Mutations in a helical minibinder modelled against ribonuclease VapC

The starting design is a minibinder of 63 residues in three helices, which lies with its first helix along the surface of the bacterial ribonuclease VapC. Every structure and effect on binding described here is a computed estimate, presumably a sensible one, and none has been measured.

Target sequence: MILVDTSVWIDHFRHSEPLLAEALVRQEVVMHPMVIGELATGNLRDRAQTLSDLRSLPPASEASFGEGLHFLESRKLHGKGLGWIDIQLLASAVLGSFRLWSSDKRLRDAAKALDVAFEPKRTS

Starting design: MSEGVYFYDLRFAIRLNRIVRETGDRELGERVFEVANDLVEEYPDDAEALERALAELLERAAQ

Here is the predicted structure of the unmutated complex.
Amino acid sequence: MILVDTSVWIDHFRHSEPLLAEALVRQEVVMHPMVIGELATGNLRDRAQTLSDLRSLPPASEASFGEGLHFLESRKLHGKGLGWIDIQLLASAVLGSFRLWSSDKRLRDAAKALDVAFEPKRTS
Amino acid sequence: MSEGVYFYDLRFAIRLNRIVRETGDRELGERVFEVANDLVEEYPDDAEALERALAELLERAAQ
Repeated sequence: MILVDTSVWIDHFRHSEPLLAEALVRQEVVMHPMVIGELATGNLRDRAQTLSDLRSLPPASEASFGEGLHFLESRKLHGKGLGWIDIQLLASAVLGSFRLWSSDKRLRDAAKALDVAFEPKRTS
Repeated sequence: MSEGVYFYDLRFAIRLNRIVRETGDRELGERVFEVANDLVEEYPDDAEALERALAELLERAAQ
């Protein structure tokens, strides 16, 4: 199962990229509520329907606020340019044994260090 | 509005994911997605016709 970060959702909305659509069709995607929240702050075509569809995706495991802080401290993730949502997604991937897919370098590097990175195959 | 298939494919794939999950038929999902890609090639210059064809395809898949 692949936890897809906001950066990948936005990239796929902006560019023709088959990989996310293929993962969706293959039932490989989980959704985190923080990612829905970030997407919802943007412009969504057919907003009500798009949000309904995103909310219908299988939910990712969620860390509590306290679990997120503990995770941040125990894994020494401070001072790496990671935001709170990034910490929540990393914690979710560890808790649920998901692979985290992100196009953000700092989040990808952290996911690699935690052995939860999803590395999509590039074709040219 | 002339952005092409990318815009419709993402929303189409999200909707198809829900249909496949509700029906339990993963092979249907792959077949429907292949038909959708063929439809894109059939309507390269008519986004409204493509949108209608994709919506009809999803309705049939949901039945």

In the middle of helix 1, binder L10 rests against target W9, H12, F13 and L20, binder A13 against target A21 and L24, and binder I14 against target W9, L24 and D53. Binder R11 and R15 form salt bridges with target D46 and D53, respectively, while binder N17 hydrogen bonds to target Q27 and the backbone of target L24. Helix 2 meets the target around A21, V25, R26 and Q27. Each mutant is made from the best design so far, called the working design, and compared with it. Mutations always refer to binder positions.

N17S, in helix 1, is predicted to bind more weakly than the starting design. Serine keeps the hydrogen bond from its own backbone to target Q27, but loses the side-chain bonds to target L24 and Q27 and the contact with target L57. In this setting the shorter side chain apparently fails to reach its partners, and asparagine stays.

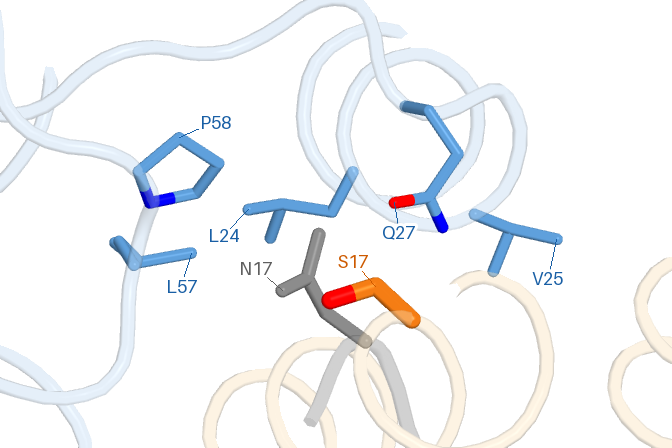
N17S beside target L24, Q27 and L57, with the old side chain in gray, the new one in orange and target residues in blue. Throughout, dashed lines are the polar contacts of just the one model drawn; a bond that most other predictions lack is treated as absent in the text.

E48D, in helix 3, leaves predicted binding about the same. Neither acid makes a lasting contact with the target. Binder Y6, F7 and R11 lose their packing against target S16, R45 and D46, respectively, at no evident cost. The mutation is not kept.

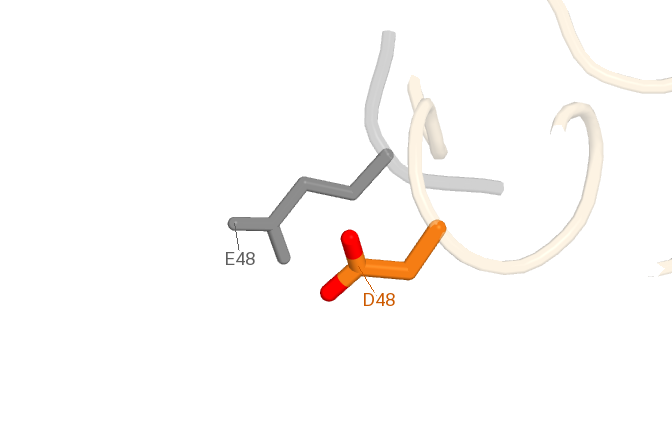
E48D, with no target residue near enough to be drawn.

A13H, in helix 1, gives a poorer predicted binder. Histidine touches target A21 and L24 just as alanine does, but binder L10 loses contact with target L20. A larger, more polar side chain may hold the helix slightly off this nonpolar patch. Alanine is retained.

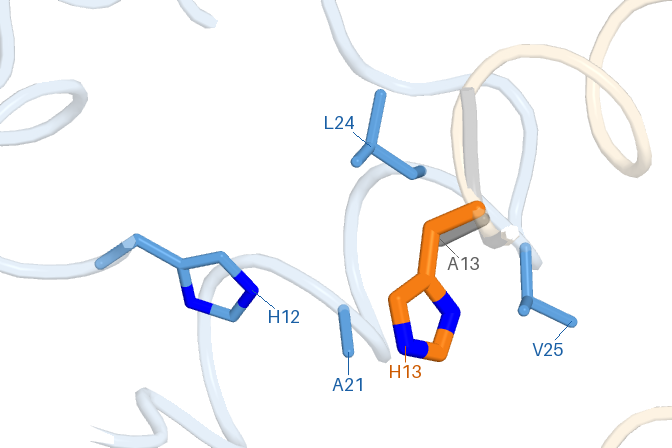
A13H with target H12, A21, L24 and V25.

D9Y, also in helix 1, is expected to make a far stronger binder. Aspartate has no steady partner, whereas tyrosine lies against target A21. Elsewhere, binder F33 gains contact with target E22, binder R11 shifts its packing from target D46 to D53, and binder N17 loses its side-chain hydrogen bond to target Q27. The ring plausibly extends the nonpolar interface, and removing a negative charge may also help near the acidic target E22. This mutant becomes the working design.

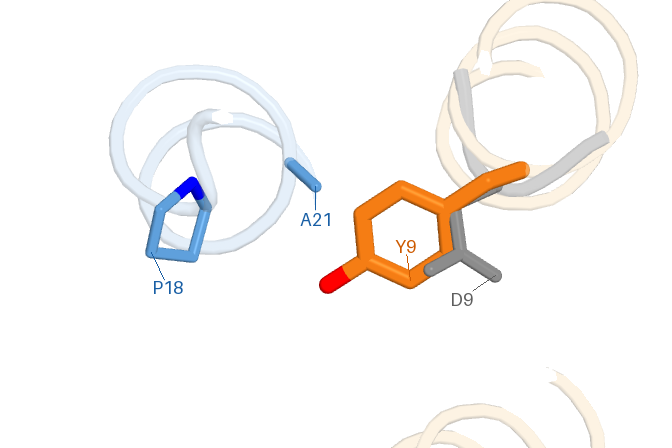
D9Y with target P18 and A21.

N17S, now made alongside binder Y9, has little effect on predicted binding. Contact with target L57 is again lost, but this time serine touches target L24 and hydrogen bonds to its backbone, while the backbone bond to target Q27 persists. Keeping the bond to target L24 may explain why the same mutation is tolerated here. The working design is unchanged.

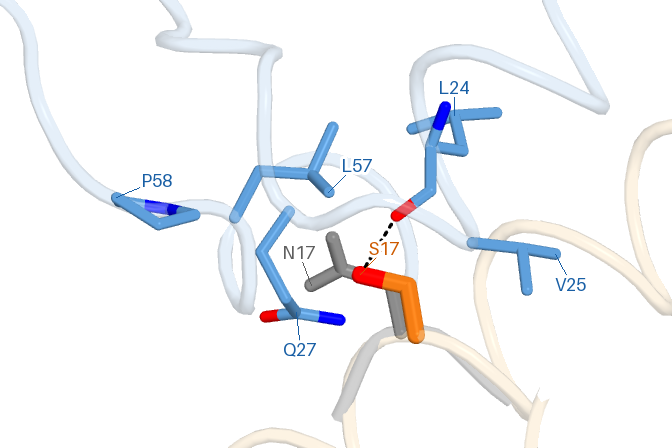
N17S with target L24, V25, Q27, L57 and P58.

F7M, I14L and N17L together are predicted to diminish binding greatly. In the working design, binder F7 lies against target F13, R45 and T50, binder I14 against target W9, L24, D53 and L57, and binder N17 bonds to target L24 and Q27. The mutant cannot be placed reliably on the target, so its contacts are unknown. Leucine has no side-chain hydrogen bond to offer at position 17, and the other mutations reshape nonpolar contacts, but the blame cannot be divided among them. None is carried forward.

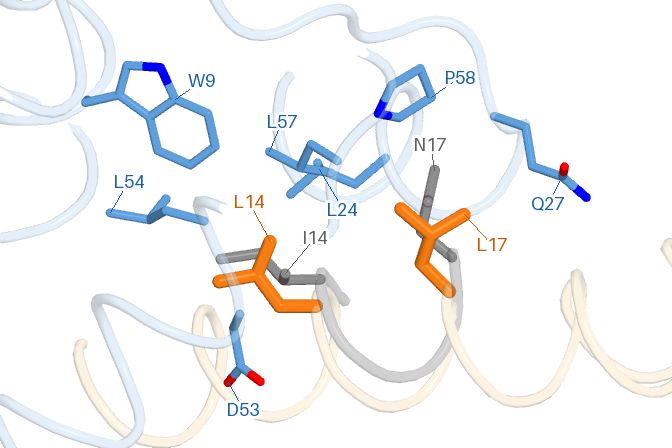
I14L and N17L with target W9, L24, Q27, D53 and L57.

R26P, in helix 2, yields about as good a predicted binder as the working design. The binder's arginine hydrogen bonds to the backbone of target R26 and touches target Q27, while proline makes no stable contact. These peripheral interactions seem to contribute little. Arginine remains.

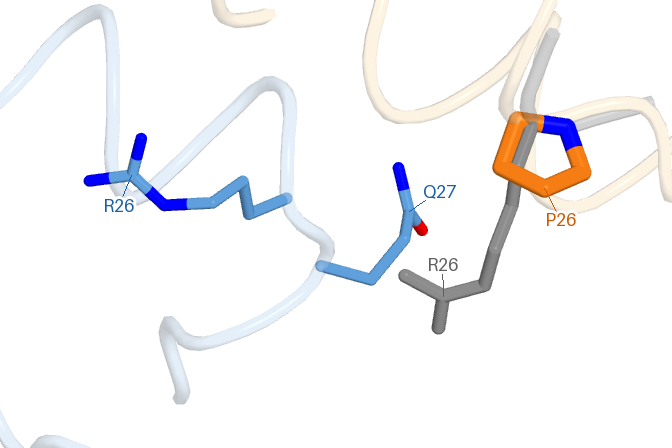
Binder R26P with target R26 and Q27.

With Y6M, N17S and V32A, predicted binding is essentially unchanged. Methionine covers target R14, H15 and S16 as tyrosine does. Serine gives up target L57 but hydrogen bonds to target Q27 and the backbone of target L24. Binder position 32 has no steady target contact either way, and binder R11 loses its packing against target D53. The new residues largely reproduce the old interactions, and the set is not adopted.

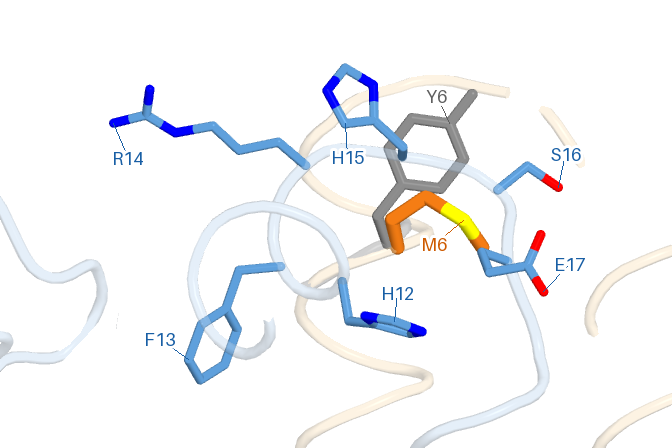
Y6M with the target stretch from H12 to E17.

The mutant carrying Y9R, R11Y and R21Y is predicted to bind far more weakly. Arginine at binder position 9 only grazes target A21. Tyrosine at 11 gives up the salt bridge to target D46, and tyrosine at 21 loses the hydrogen bond to the backbone of target S56 and the contact with target P58, with neither ring settling against the surface. Binder F7 and I14 also lose target T50 and L57, respectively. New polar links from binder R18 to target S52 and D53 evidently do not compensate. No single mutation can be held responsible, and all are discarded.

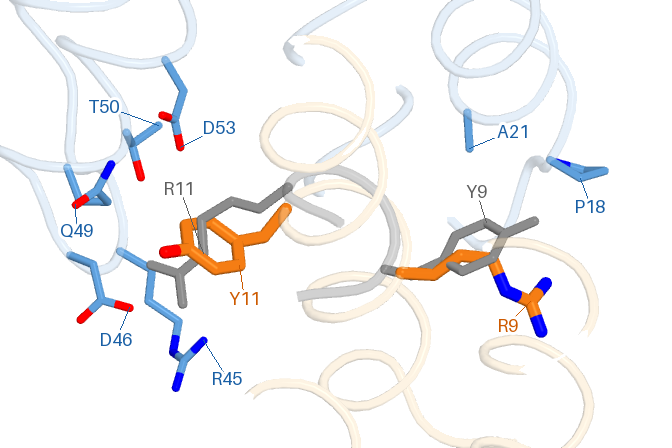
R11Y and Y9R with target A21, R45, D46, Q49, T50 and D53.

Combining E3L, R11F and V20L produces a much poorer predicted binder. Binder position 3 merely brushes the target before and after. Phenylalanine at 11 trades the salt bridge with target D46 for packing against target Q49 and D53. Leucine at 20 scarcely reaches target Q27, which valine contacts, and binder N17 loses its backbone hydrogen bond to that residue. Loosening around target Q27 or a poorly fitting ring at 11 could each contribute, despite new contacts from binder R15 to target Q49 and binder N17 to target L24. The working design stands.

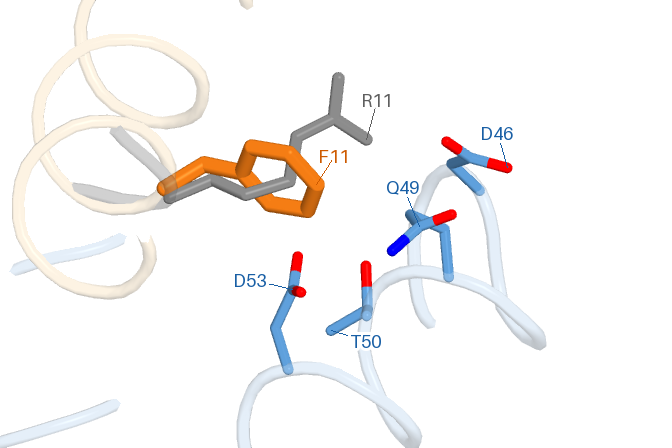
R11F with target D46, Q49, T50 and D53.

R26S is predicted to bind about as tightly as the working design. Like proline, serine loses the contacts with target R26 and Q27, while binder N17 gains packing against target L24. The agreement between such different replacements suggests that the binder's R26 is dispensable, although the mutation is not kept.

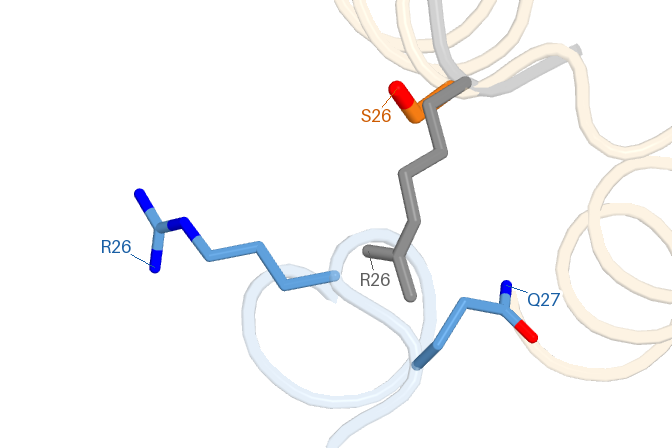
Binder R26S with target R26 and Q27.

Y6A, V20I and V35R together are predicted to boost binding. Alanine still meets target R14, H15 and S16, isoleucine adds target V25 to the contact with target Q27, and binder position 35 has no lasting contact before or after. Binder M1 and E3 now reach target S16 and R14, respectively, and the backbones of binder F7 and target F13 form a hydrogen bond, although binder R11 loses contact with target D53. The small alanine may let the start of helix 1 come closer while isoleucine fills space at the other end, but neither effect is tested alone. All three mutations join D9Y in the working design.

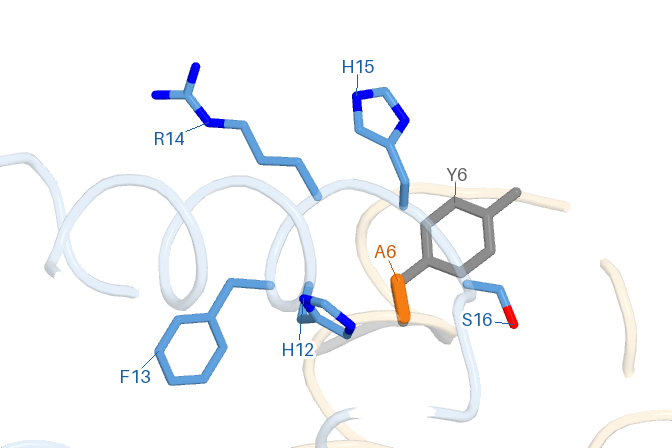
Y6A with target H12, F13, R14, H15 and S16.

R11M, N17S and A53E make no appreciable difference to predicted binding. Methionine replaces the salt bridge to target D46 with packing against target F13, T50 and D53. Serine again maintains hydrogen bonds to target L24 and Q27, and binder position 53, in helix 3, has no steady partner. Binder I14 gains target L24, while binder F7 loses target T50 and its backbone bond to target F13. Gains and losses may roughly cancel, and the set is not carried forward.

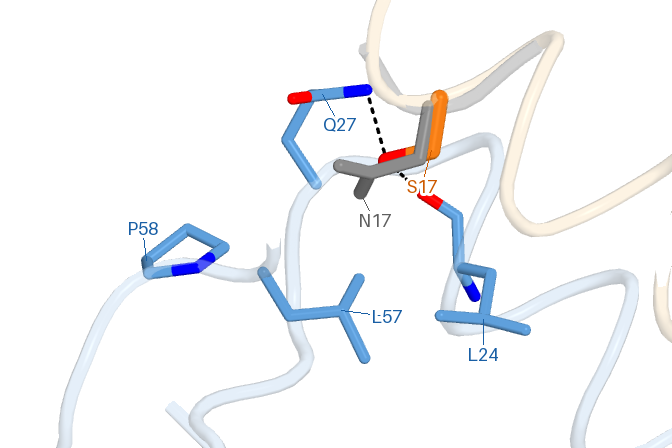
N17S with target L24, Q27, L57 and P58.

The combination of L10I, A13H and R21I is expected to be a far weaker binder. Isoleucine at binder position 10 keeps the same neighbours as leucine, histidine adds target V25, and isoleucine at 21 keeps target P58 but loses the bond to the backbone of target S56. Binder A6 loses target R14 and S16, and binder N17 no longer bonds to target L24, though binder R18 gains target D53 and S56. Losses on both sides of position 13 suggest a displaced helix. A13H is a likely contributor given its earlier effect alone, but the other mutations may share the cost. All are dropped.

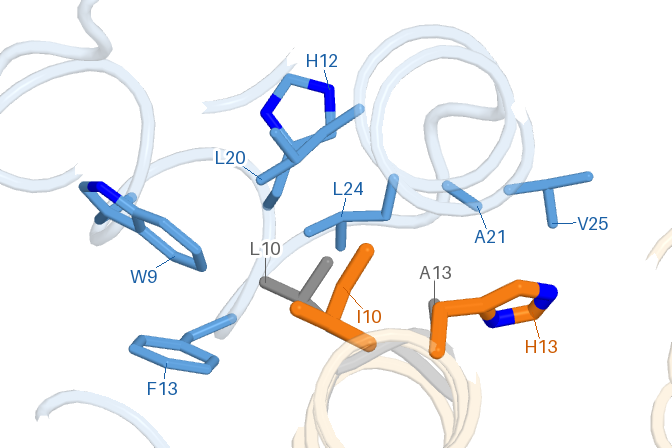
L10I and A13H with target W9, H12, F13, L20, A21, L24 and V25.

R11T leaves predicted binding much as it is. The salt bridge to target D46 disappears, and threonine only skims target F13 and D53. Binder R15 gains contact with target Q49, and binder F7 loses its backbone bond to target F13. The salt bridge thus appears unnecessary in this design, so its loss alone is an unlikely explanation for the mutants containing R11Y and R11F. Arginine stays in place.

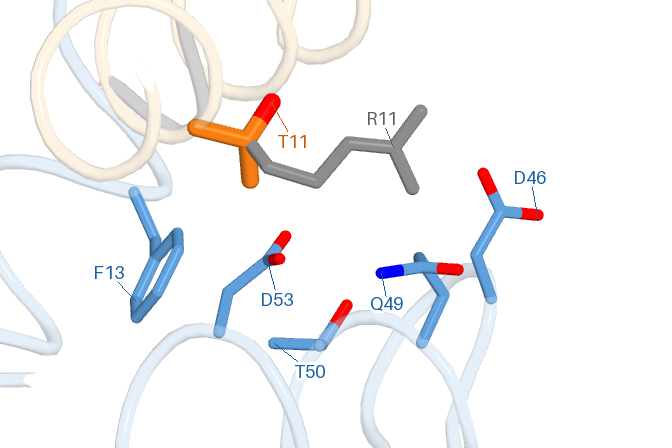
R11T with target F13, D46, Q49, T50 and D53.

R18M is expected to be neither a stronger nor a weaker binder. Both side chains make only glancing contact with target S56, and binder R11 regains packing against target D53. Position 18 seems to lie at the margin of the interface, and the mutation is not retained.

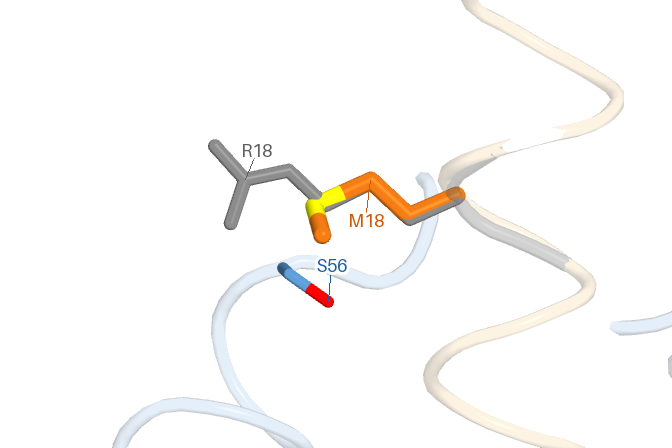
R18M with target S56.

F7H gives a comparable predicted binder. Histidine keeps the contacts with target F13, R45 and T50, and exchanges the backbone bond to target F13 for a hydrogen bond to the backbone of target R45. Binder Y8 gains a hydrogen bond to target D46 and binder R11 meets target Q49 and T50, while binder R26 loses its bond to target R26. This partly polar site appears to accept either ring, and phenylalanine is kept.

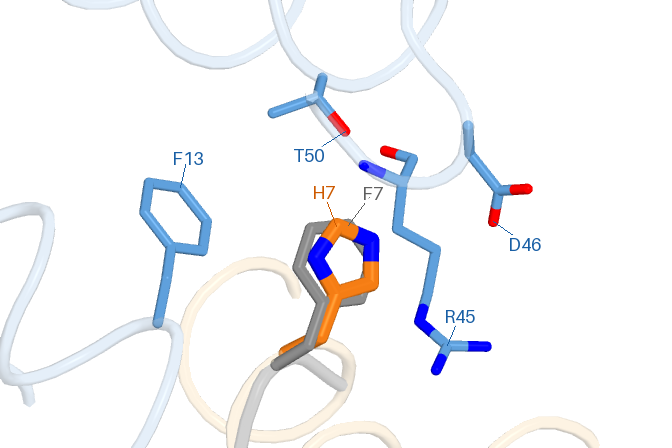
F7H with target F13, R45, D46 and T50.

The best design overall carries Y6A, D9Y, V20I and V35R. It is predicted to bind far more tightly than the starting design, and its interface is modelled with confidence.

Final design: MSEGVAFYYLRFAIRLNRIIRETGDRELGERVFERANDLVEEYPDDAEALERALAELLERAAQ

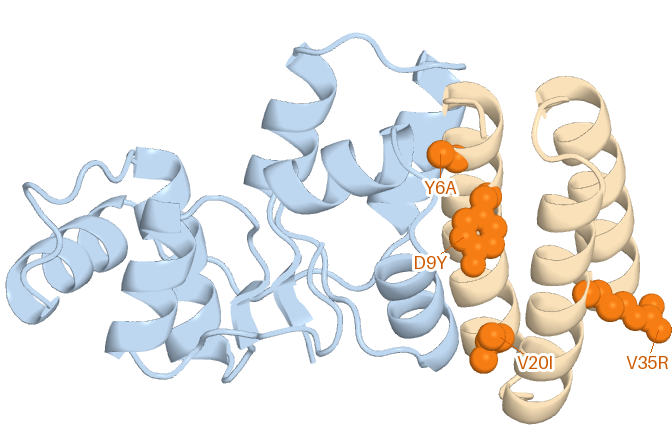
The final complex, with the target in pale blue, the binder in pale orange and side chains that differ from the start as orange spheres.

Against this surface of VapC, the predictions favor a helix with a closely fitting nonpolar face, in which binder L10, A13 and I14 cover target W9, F13, L20, A21, L24 and L57, supported by binder F33 from helix 2. Binder position 13 does better with a small alanine than with histidine, and tyrosine at position 9, against target A21, is the clearest single gain. Leucine at 10 and isoleucine at 14 are the prudent choices, although they are replaced only in combinations. Alanine at 6 and isoleucine at 20 are favored as part of a set that includes V35R. Position 7 accepts phenylalanine or histidine, and position 17 appears to need a polar side chain that reaches the backbone of target L24.

Among the binder's charged residues, R15 pairs with target D53 but is never varied, and R21, which bonds to the backbone of target S56, is replaced only in much poorer predicted binders. Binder R11, R18 and R26 each tolerate substitution, and the changes tried in helix 3 bring no gain, though the closeness of binder E51 to the like-charged target D46 remains unexplored. The predictions argue against histidine at binder position 13 and aspartate at 9 and, less certainly because the evidence comes from combined mutations, against arginine at 9, aromatic rings at 11, leucine at 17 or 20, and loss of the arginine at 21.